Designing a minibinder against a bacterial arginase

The target was arginase from Staphylococcaceae: MSFEIDLIGATTAFGQGKPGVTFGPDALRMAGIVEMLEQNGHTVTDVGNIIGNYPHNFTKQNIKVTDDLKNLDEVRDYSEALAKATSSSVENNKFPLTIGGDHSLALGSLSGIAPHYDNLGVIWFDAHGDLNTAETSPSGNIHGMILAELLGVGNDKLTSVNGFNAKLKFENVVLIGIRDLDDGEKELIKEKNILTFSMSDVRILGLNEILNRTLKHLEHTDGLHLSFDVDSIDPMEVKGTGTKVPGGLFTSEVIMFMEELSKTNKLTSMDLVEVNPLLDEENKTAETAVHVTEYLFGKRTK

The starting design was a minibinder of 75 residues: MKKKKRIIFVIAPVKNKKELEKKVKKVLKKRGIKLLKIEGIRYDEETGEAAALVAYEGYSYAEAREIEKELYKEE

Predicted starting complex, target first:
């Protein structure tokens, strides 16, 4: 399947505490993401980087606290700007591929995408649940809350981005690769019955069986979004990211998952997040991210 | 030793984006190194620093570290 892709750079670090992630889009471009997509038969429009109203300190982070949340106004502002770009992409029947940036960008990207579907399915491919609130967060960093905000749980200034609340339905979200949950996140998962596959589930079932269960669970959805956090991959293979958790996925497992997901022709949008070239060595994390993503866009092992 | 494409993330104290670009070109030219690409030049007015990704043809990891250190120095 050939896509008409809008490549959207989300140069934001407001959702987390480490500098350098604003250069993730540049790192992915340098790693050849546009060339990779074109070589696999896709048409790519690089729309550039989305610019919000607040500047970043990209080597050193200034943190403003509002309502016990770090950089609340800045995250909201950036999300509003990003939502316009992703909404425009879907309106023009294109595939929005948002490259980031910390995972808080998902508030913007999915606030723009979700209104175009009756039931948008989301695969949250991540070591973390991103299901904290201000009350449950150990850090106050919004990137660890962003999925809760998308589900209508949390601070009203964030849940109301793009003029409406509850962008996503609980039954339409599947978490994969989970290995770091706070107690409040575990409670929300249990209370709302959020389908979650931990790394323990990965080792017992394998990613292929998890994909089959995910697709069955999401069979009623009229769109499918992949939110791919590079920290889902084990720190032994991915070092250029801010919140490393041992016991993660191997690149070979991710390639298999990407290839099998590609064969379904169900994917309608994607975020690729948390690439941090300041924490990286010779852009290797960005190169790994482009490499595994190529299988999602048409490369085959056989 | 073989030349290969190397990519480094550089940060330098400079007055603007154009000054970073000039400094990268000057340091690489002085070392006889072929610059391939500079991506994502940004300047932070609050810190007086600029940053970018730089691709070049180089020989070693040690050379890459020397380039990073030279670019980081204030003039």

Every structure and every shift in binding described here was computed, and none was measured.

The first variant made the change K5V in the binder's first strand, where the lysine only grazed the target's M30. The modelled interaction stayed about the same, so the starting design remained the template, the design on which changes were made. Valine found no steady contact, suggesting that this position contributed little.

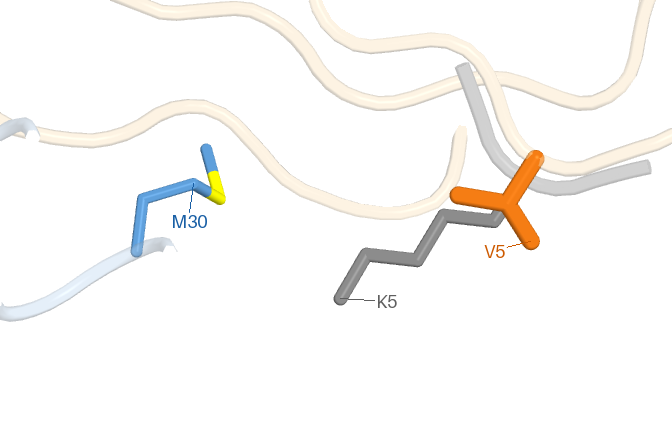
K5V is shown near the target's M30, with the old side chain in gray, the new one in orange and the target in blue. Here and below, any dashes link polar atoms that lie close in one sampled model; the discussion ignores those that don't recur across predictions.

Y43F removed the hydroxyl from a third-strand tyrosine that brushed the target's F58. This left the modelled interaction essentially unchanged, and the template was kept. Phenylalanine touched F58 just as lightly, so the hydroxyl was probably doing little at the interface.

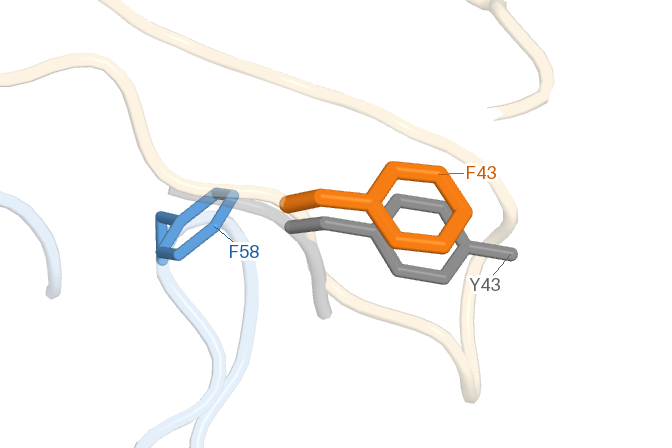
Y43F is shown beside the target's F58.

In the binder's second helix, Y61K replaced a tyrosine in glancing contact with the target's E282. The modelled interaction got stronger, and this variant became the template. The lysine formed a salt bridge with the target's E281, though it also sat near the target's positively charged K284. The gain could have come from the new charge or from removing a bulky ring beside an acidic loop.

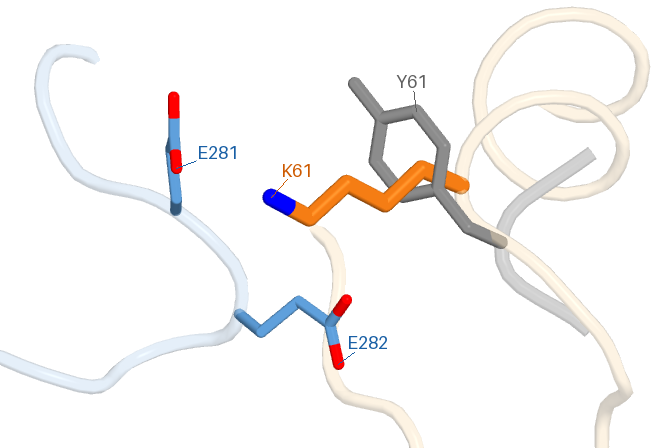
Y61K is shown with the target's E281 and E282.

The next variant combined K5Q, Y43W, T47E and E49K. The binder's E49 had hydrogen-bonded to the target's T59, while the others made only light contact with the target: K5 with M30, Y43 with F58, and T47 with N57 and T59. Together, the changes made the modelled interaction much weaker and were dropped. The binder could not be placed reliably, so no contacts were available to show which change was responsible.

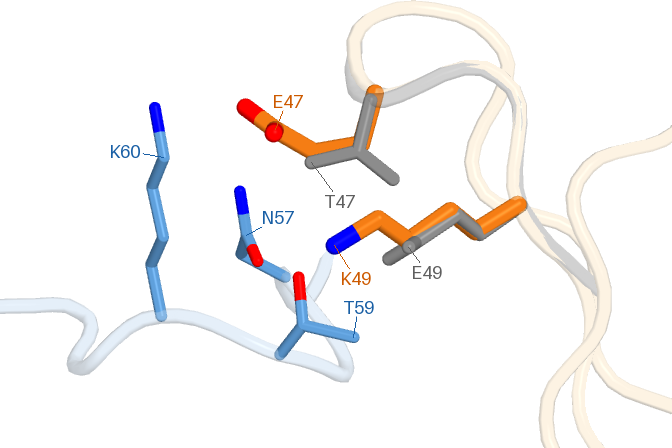
E49K and T47E are laid onto the template's pose, near the target's N57, T59 and K60.

R42I changed a third-strand arginine that lay against the target's T11 and F23, hydrogen-bonded to T22 and formed a salt bridge with D26. The modelled interaction weakened, and arginine stayed. Isoleucine kept only the F23 contact. Elsewhere, the binder's I11 gained the target's F58, and its E49 lost the bond to T59. A short hydrocarbon side chain probably could not replace one that both covered an aromatic ring and reached polar partners.

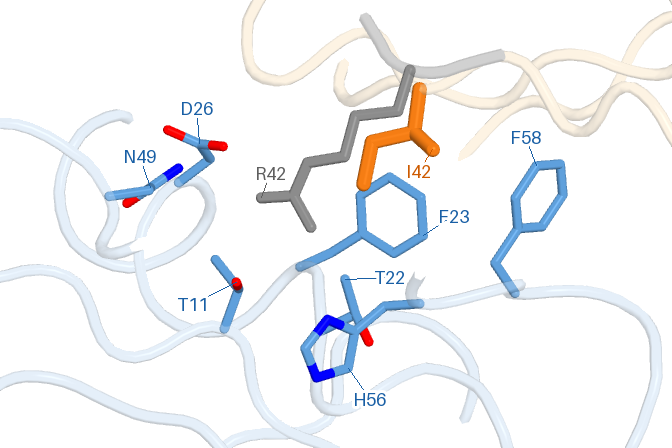
R42I is shown among target residues including T11, T22, F23 and D26.

I7V, F9L, E39Q and Y72E came together. In the first strand, I7 rested on the target's M30 and N283, and F9 on its F23, P277 and L278. The binder's E39, in the second strand, pressed against the target's D26, another negative charge, while Y72 had no steady partner. The result was a stronger modelled interaction, and all four changes entered the template.

V7 and L9 kept their predecessors' partners, and Q39 hydrogen-bonded to the target's D26 while also touching R29 and M30. The binder's I11 gained the target's F23 and F58. Its R42 settled against T22 but lost T11, the bond to the T22 backbone and the salt bridge with D26. Turning a charge repulsion into a hydrogen bond is a plausible source of the gain, although E39Q was never tested alone.

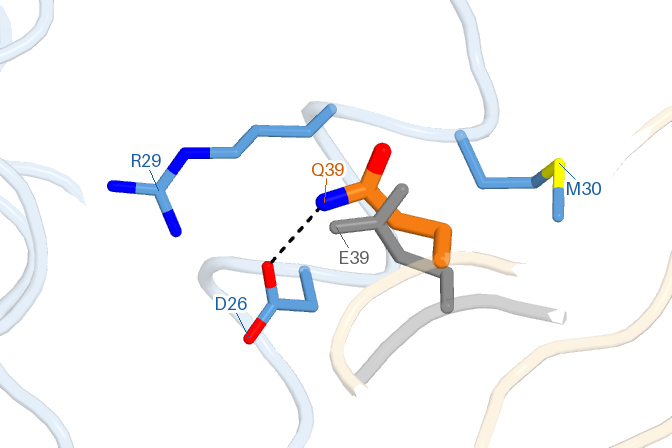
E39Q is shown with the target's D26, R29 and M30.

E49R reversed the charge of a fourth-strand glutamate that now lay against the target's F58. The modelled interaction became far weaker, and the change was discarded. Arginine only skimmed F58 and T59, and other binder residues lost target contacts: I11 with F23, Q39 with R29, and D44 its hydrogen bond to N57. The longer, positive side chain may have unsettled the way the sheet sat against this target loop.

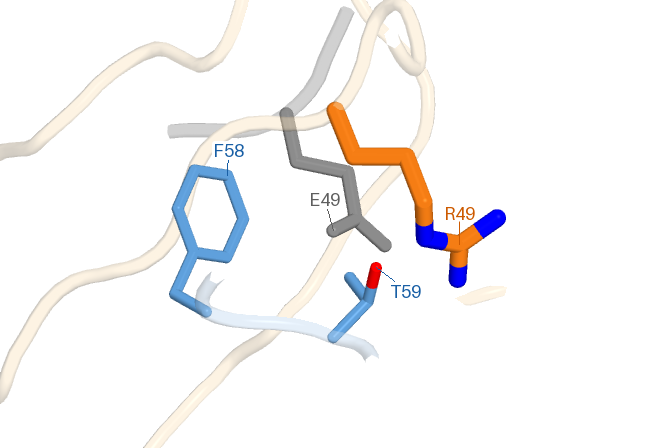
E49R is shown beside the target's F58 and T59.

E68K reversed a charge in the second helix, at a glutamate with no steady target contact. The modelled interaction strengthened, and K68 was carried forward. The lysine had no steady partner either, and the only contact difference was that the binder's I11 left the target's T59. The contacts do not explain this gain.

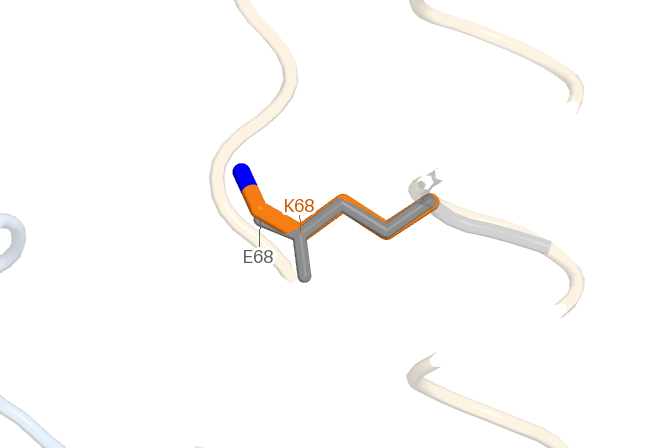
E68K is shown with no target residue close enough to be drawn.

Another variant joined R42K, Y43F, A50H and L53F. The binder's R42 had hydrogen-bonded to the target's T22 and lain against F23 and F58. Y43 and A50 had grazed that same F58, and L53 had rested on the target's D26 and A27. The modelled interaction came out weaker, leaving the template as it was.

K42 bonded to the T22 backbone and formed a salt bridge with D26, while F53 spread onto the target's F23, M30 and P277. The binder's V7, I8 and D44 also gained contacts, but its Q39 lost hold of D26 and R29. That loss may have outweighed the additions, though it cannot be assigned to any one change.

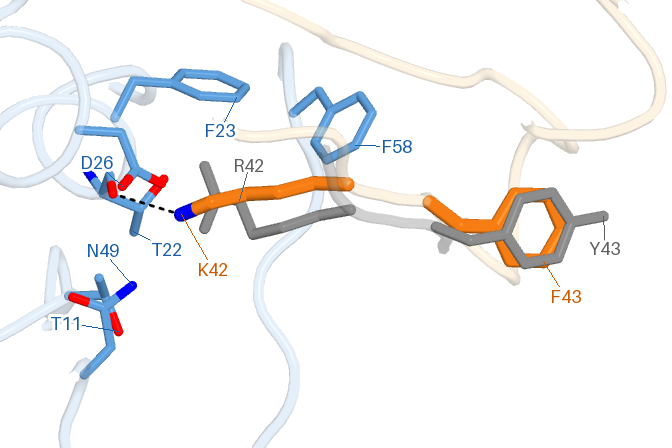
R42K and Y43F are shown with target residues including T22, F23, D26 and F58.

Q39Y replaced the glutamine that hydrogen-bonded to the target's D26 and touched R29 and M30. With tyrosine there, the modelled interaction was much weaker, so glutamine was retained. The ring touched the same residues without making the hydrogen bond, and the binder's R42 lost its grip on the target's T22. This site seemed to need a well-placed hydrogen bond donor more than extra bulk.

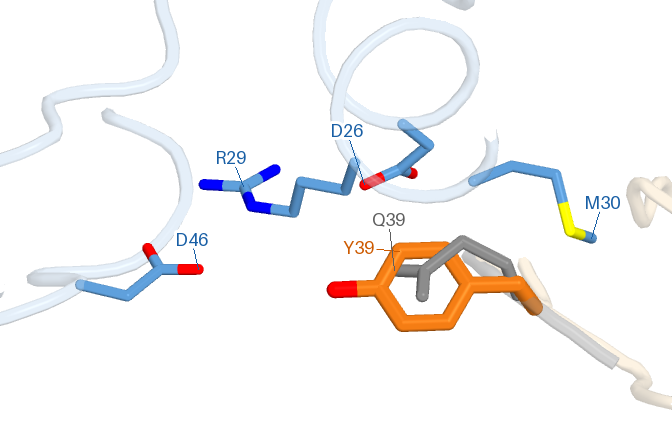
Q39Y is shown with the target's D26, R29, M30 and D46.

R6E, L9K, I11T and G40N were tried as a set. On the target, R6 had formed a salt bridge with E282, L9 had nestled against F23, P277 and L278, I11 had met F23 and F58, and G40 had brushed D26. The modelled interaction weakened sharply, and none of the changes was kept. No dependable binding arrangement emerged. Placing an acid beside E282 and a charge in a hydrophobic patch were both plausible causes, but their effects could not be separated.

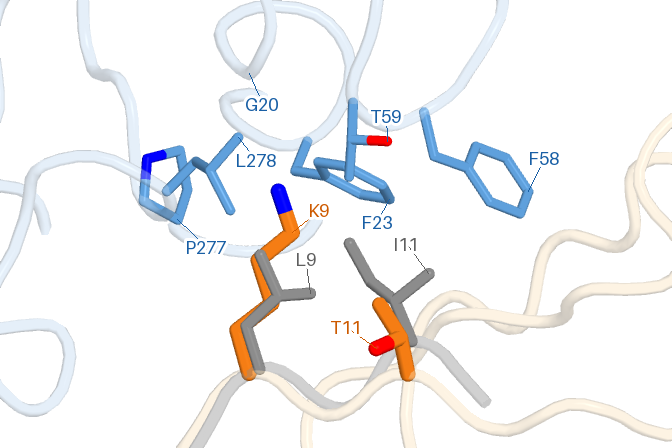
L9K and I11T are laid onto the template's pose, near target residues including F23, F58, P277 and L278.

Next came V7F, K37L, R42D and E49L. Both V7 and K37 had touched the target's M30, with V7 also reaching N283. R42 had engaged the target's T22, F23 and F58, and E49 had also leaned on F58. A far weaker modelled interaction followed, and the template stood. The binder sat in a different pose, with D42 against the target's P19, G20, T22 and F23. F7 only grazed M30, L37 had no steady partner, and L49 skimmed the target's L278. The changes together probably spoiled the original fit.

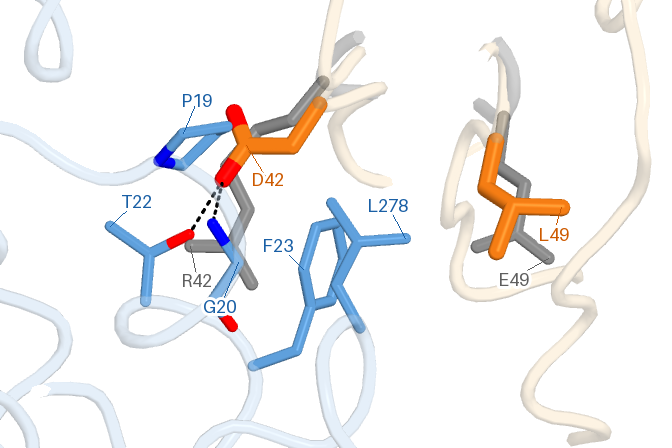
R42D and E49L are shown with the old binder laid onto the new pose, near the target's P19, G20, T22, F23 and L278.

K37M, Q39H, D44E and E49G made up another variant. K37 had touched the target's M30, Q39 and D44 had hydrogen-bonded to its D26 and N57 respectively, and D44 and E49 had both met its F58. The modelled interaction got much weaker, and the set was left behind. M37, H39 and E44 preserved the packing, and the binder's I11 regained the target's T59, but both hydrogen bonds vanished and G49 hardly reached F58. Losing those bonds may have mattered, as may putting a flexible glycine in a strand.

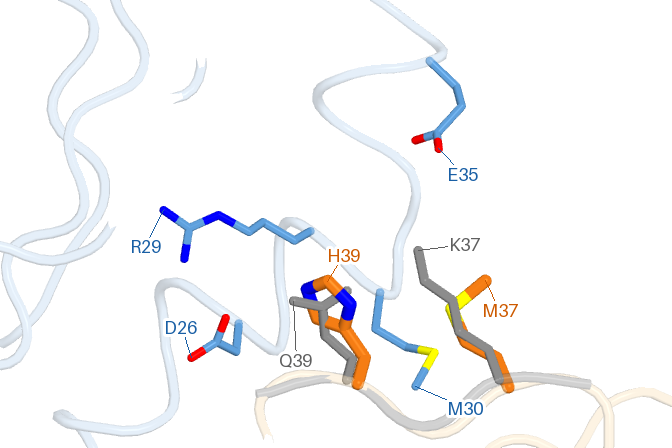
Q39H and K37M are shown with the target's D26, R29, M30 and E35.

The combination L9R, Q39F, L53V and K61F altered residues across the interface. L9 had sat against the target's F23, P277 and L278, Q39 had bonded to its D26, L53 had covered D26 and A27, and K61 had paired with its E281. These changes greatly weakened the modelled interaction and were not adopted. The binder's position became too uncertain to read contacts from. An arginine in the hydrophobic patch and a ring unable to hydrogen-bond to D26 were likely suspects, though neither was isolated.

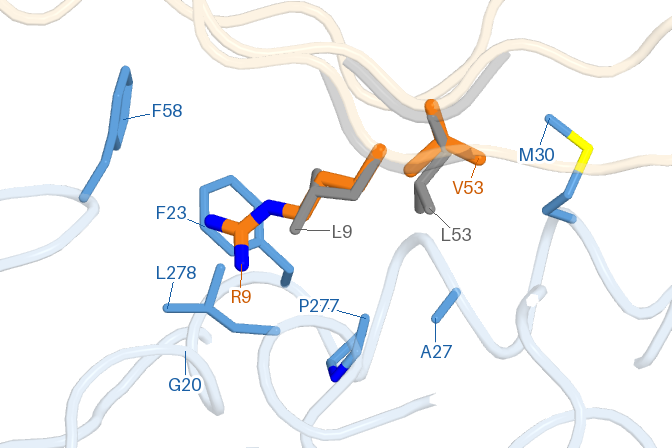
L9R and L53V are laid onto the template's pose, near target residues including F23, A27, M30, P277 and L278.

A50E added an acid to the fourth strand, where alanine lightly touched the target's F58. The modelled interaction grew weaker, so alanine stayed. Glutamate made similarly faint contact, while the binder's D44 gained a hydrogen bond to the F58 backbone and its L53 reached the target's M30. Nothing in these contacts accounts for the decline.

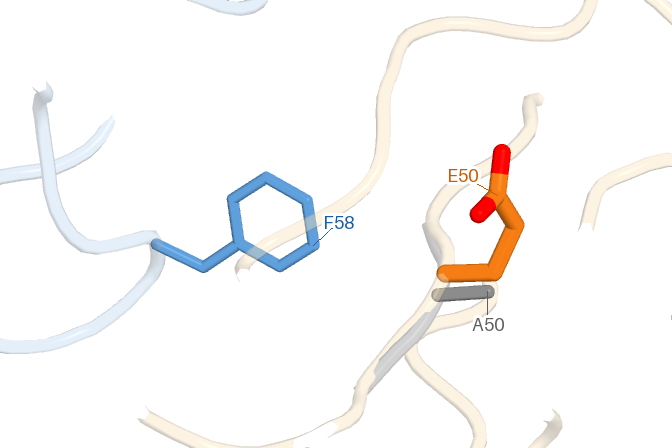
A50E is shown beside the target's F58.

K5A shortened the first-strand lysine that brushed the target's M30. The modelled interaction held about steady, and the template kept its lysine. Like valine earlier, alanine made no lasting contact, consistent with a position at the fringe of the interface.

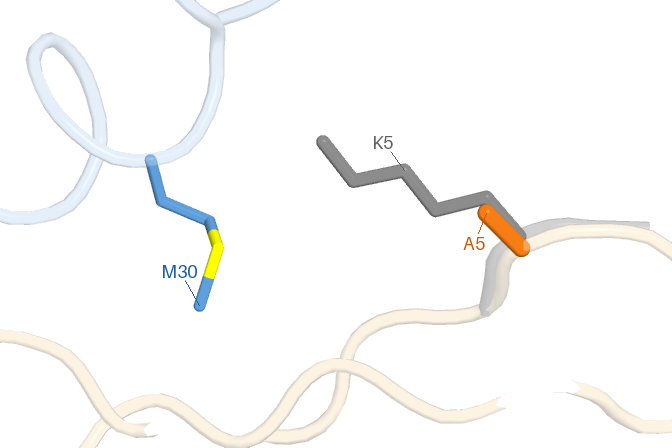
K5A is shown near the target's M30.

K61A removed the lysine that formed a salt bridge with the target's E281. There was no clear change in the modelled interaction, and K61 was retained. Alanine lost the bridge and only grazed the target's E282. The earlier gain from Y61K may therefore have owed more to removing tyrosine than to pairing charges, although the template had changed in between.

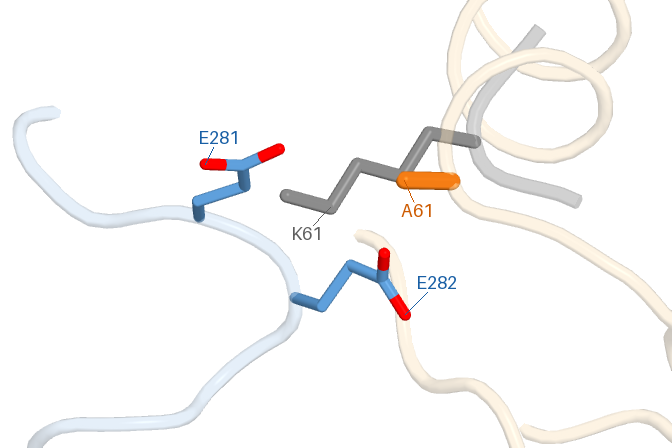
K61A is shown with the target's E281 and E282.

The best design overall carried I7V, F9L, E39Q, Y61K, E68K and Y72E. Its modelled interaction was much stronger than that of the starting design, and its interface was predicted with confidence.

Its sequence was: MKKKKRVILVIAPVKNKKELEKKVKKVLKKRGIKLLKIQGIRYDEETGEAAALVAYEGYSKAEAREIKKELEKEE

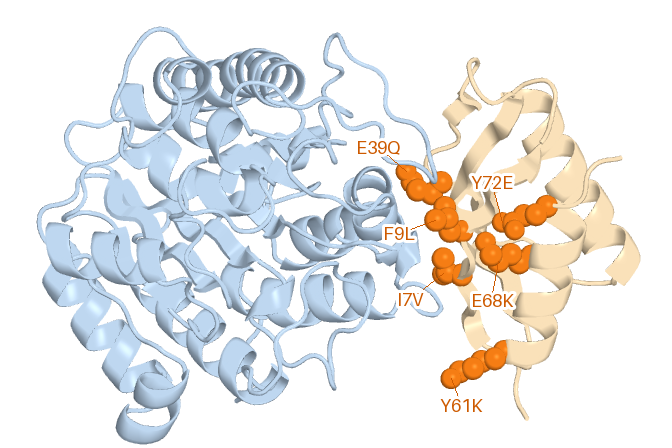
The final complex is shown with the target in pale blue, the binder in pale orange and the side chains that differ from the start as orange spheres.

For this target, the predictions favored a binder sheet with small to medium hydrophobic side chains. The binder's L9, I11 and A51 covered the target patch formed by F23, F58, P277 and L278, while V7, L53 and A55, helped by K37, covered the target helix around A27 and M30. Variants with a positive charge at binder position 9 had no reliable pose, though they always carried other changes too.

Around that core, the predictions favored specific polar side chains: a neutral glutamine at binder position 39 to hydrogen-bond with the target's D26, a long arginine at 42 to reach its T22 and F23, and glutamate at 49 beside its F58. The binder's D44 and E46 also bonded to the target's N57, and R6 paired with its E282, though none was tested alone. Binder positions 5 and 61 tolerated alanine, and lysine was preferred to glutamate at 68 without an evident contact. The predictions argued against tyrosine at 39, isoleucine at 42, arginine at 49 and glutamate at 50, and more tentatively against an acid facing the target's D26 or extra packing gained at the cost of existing hydrogen bonds.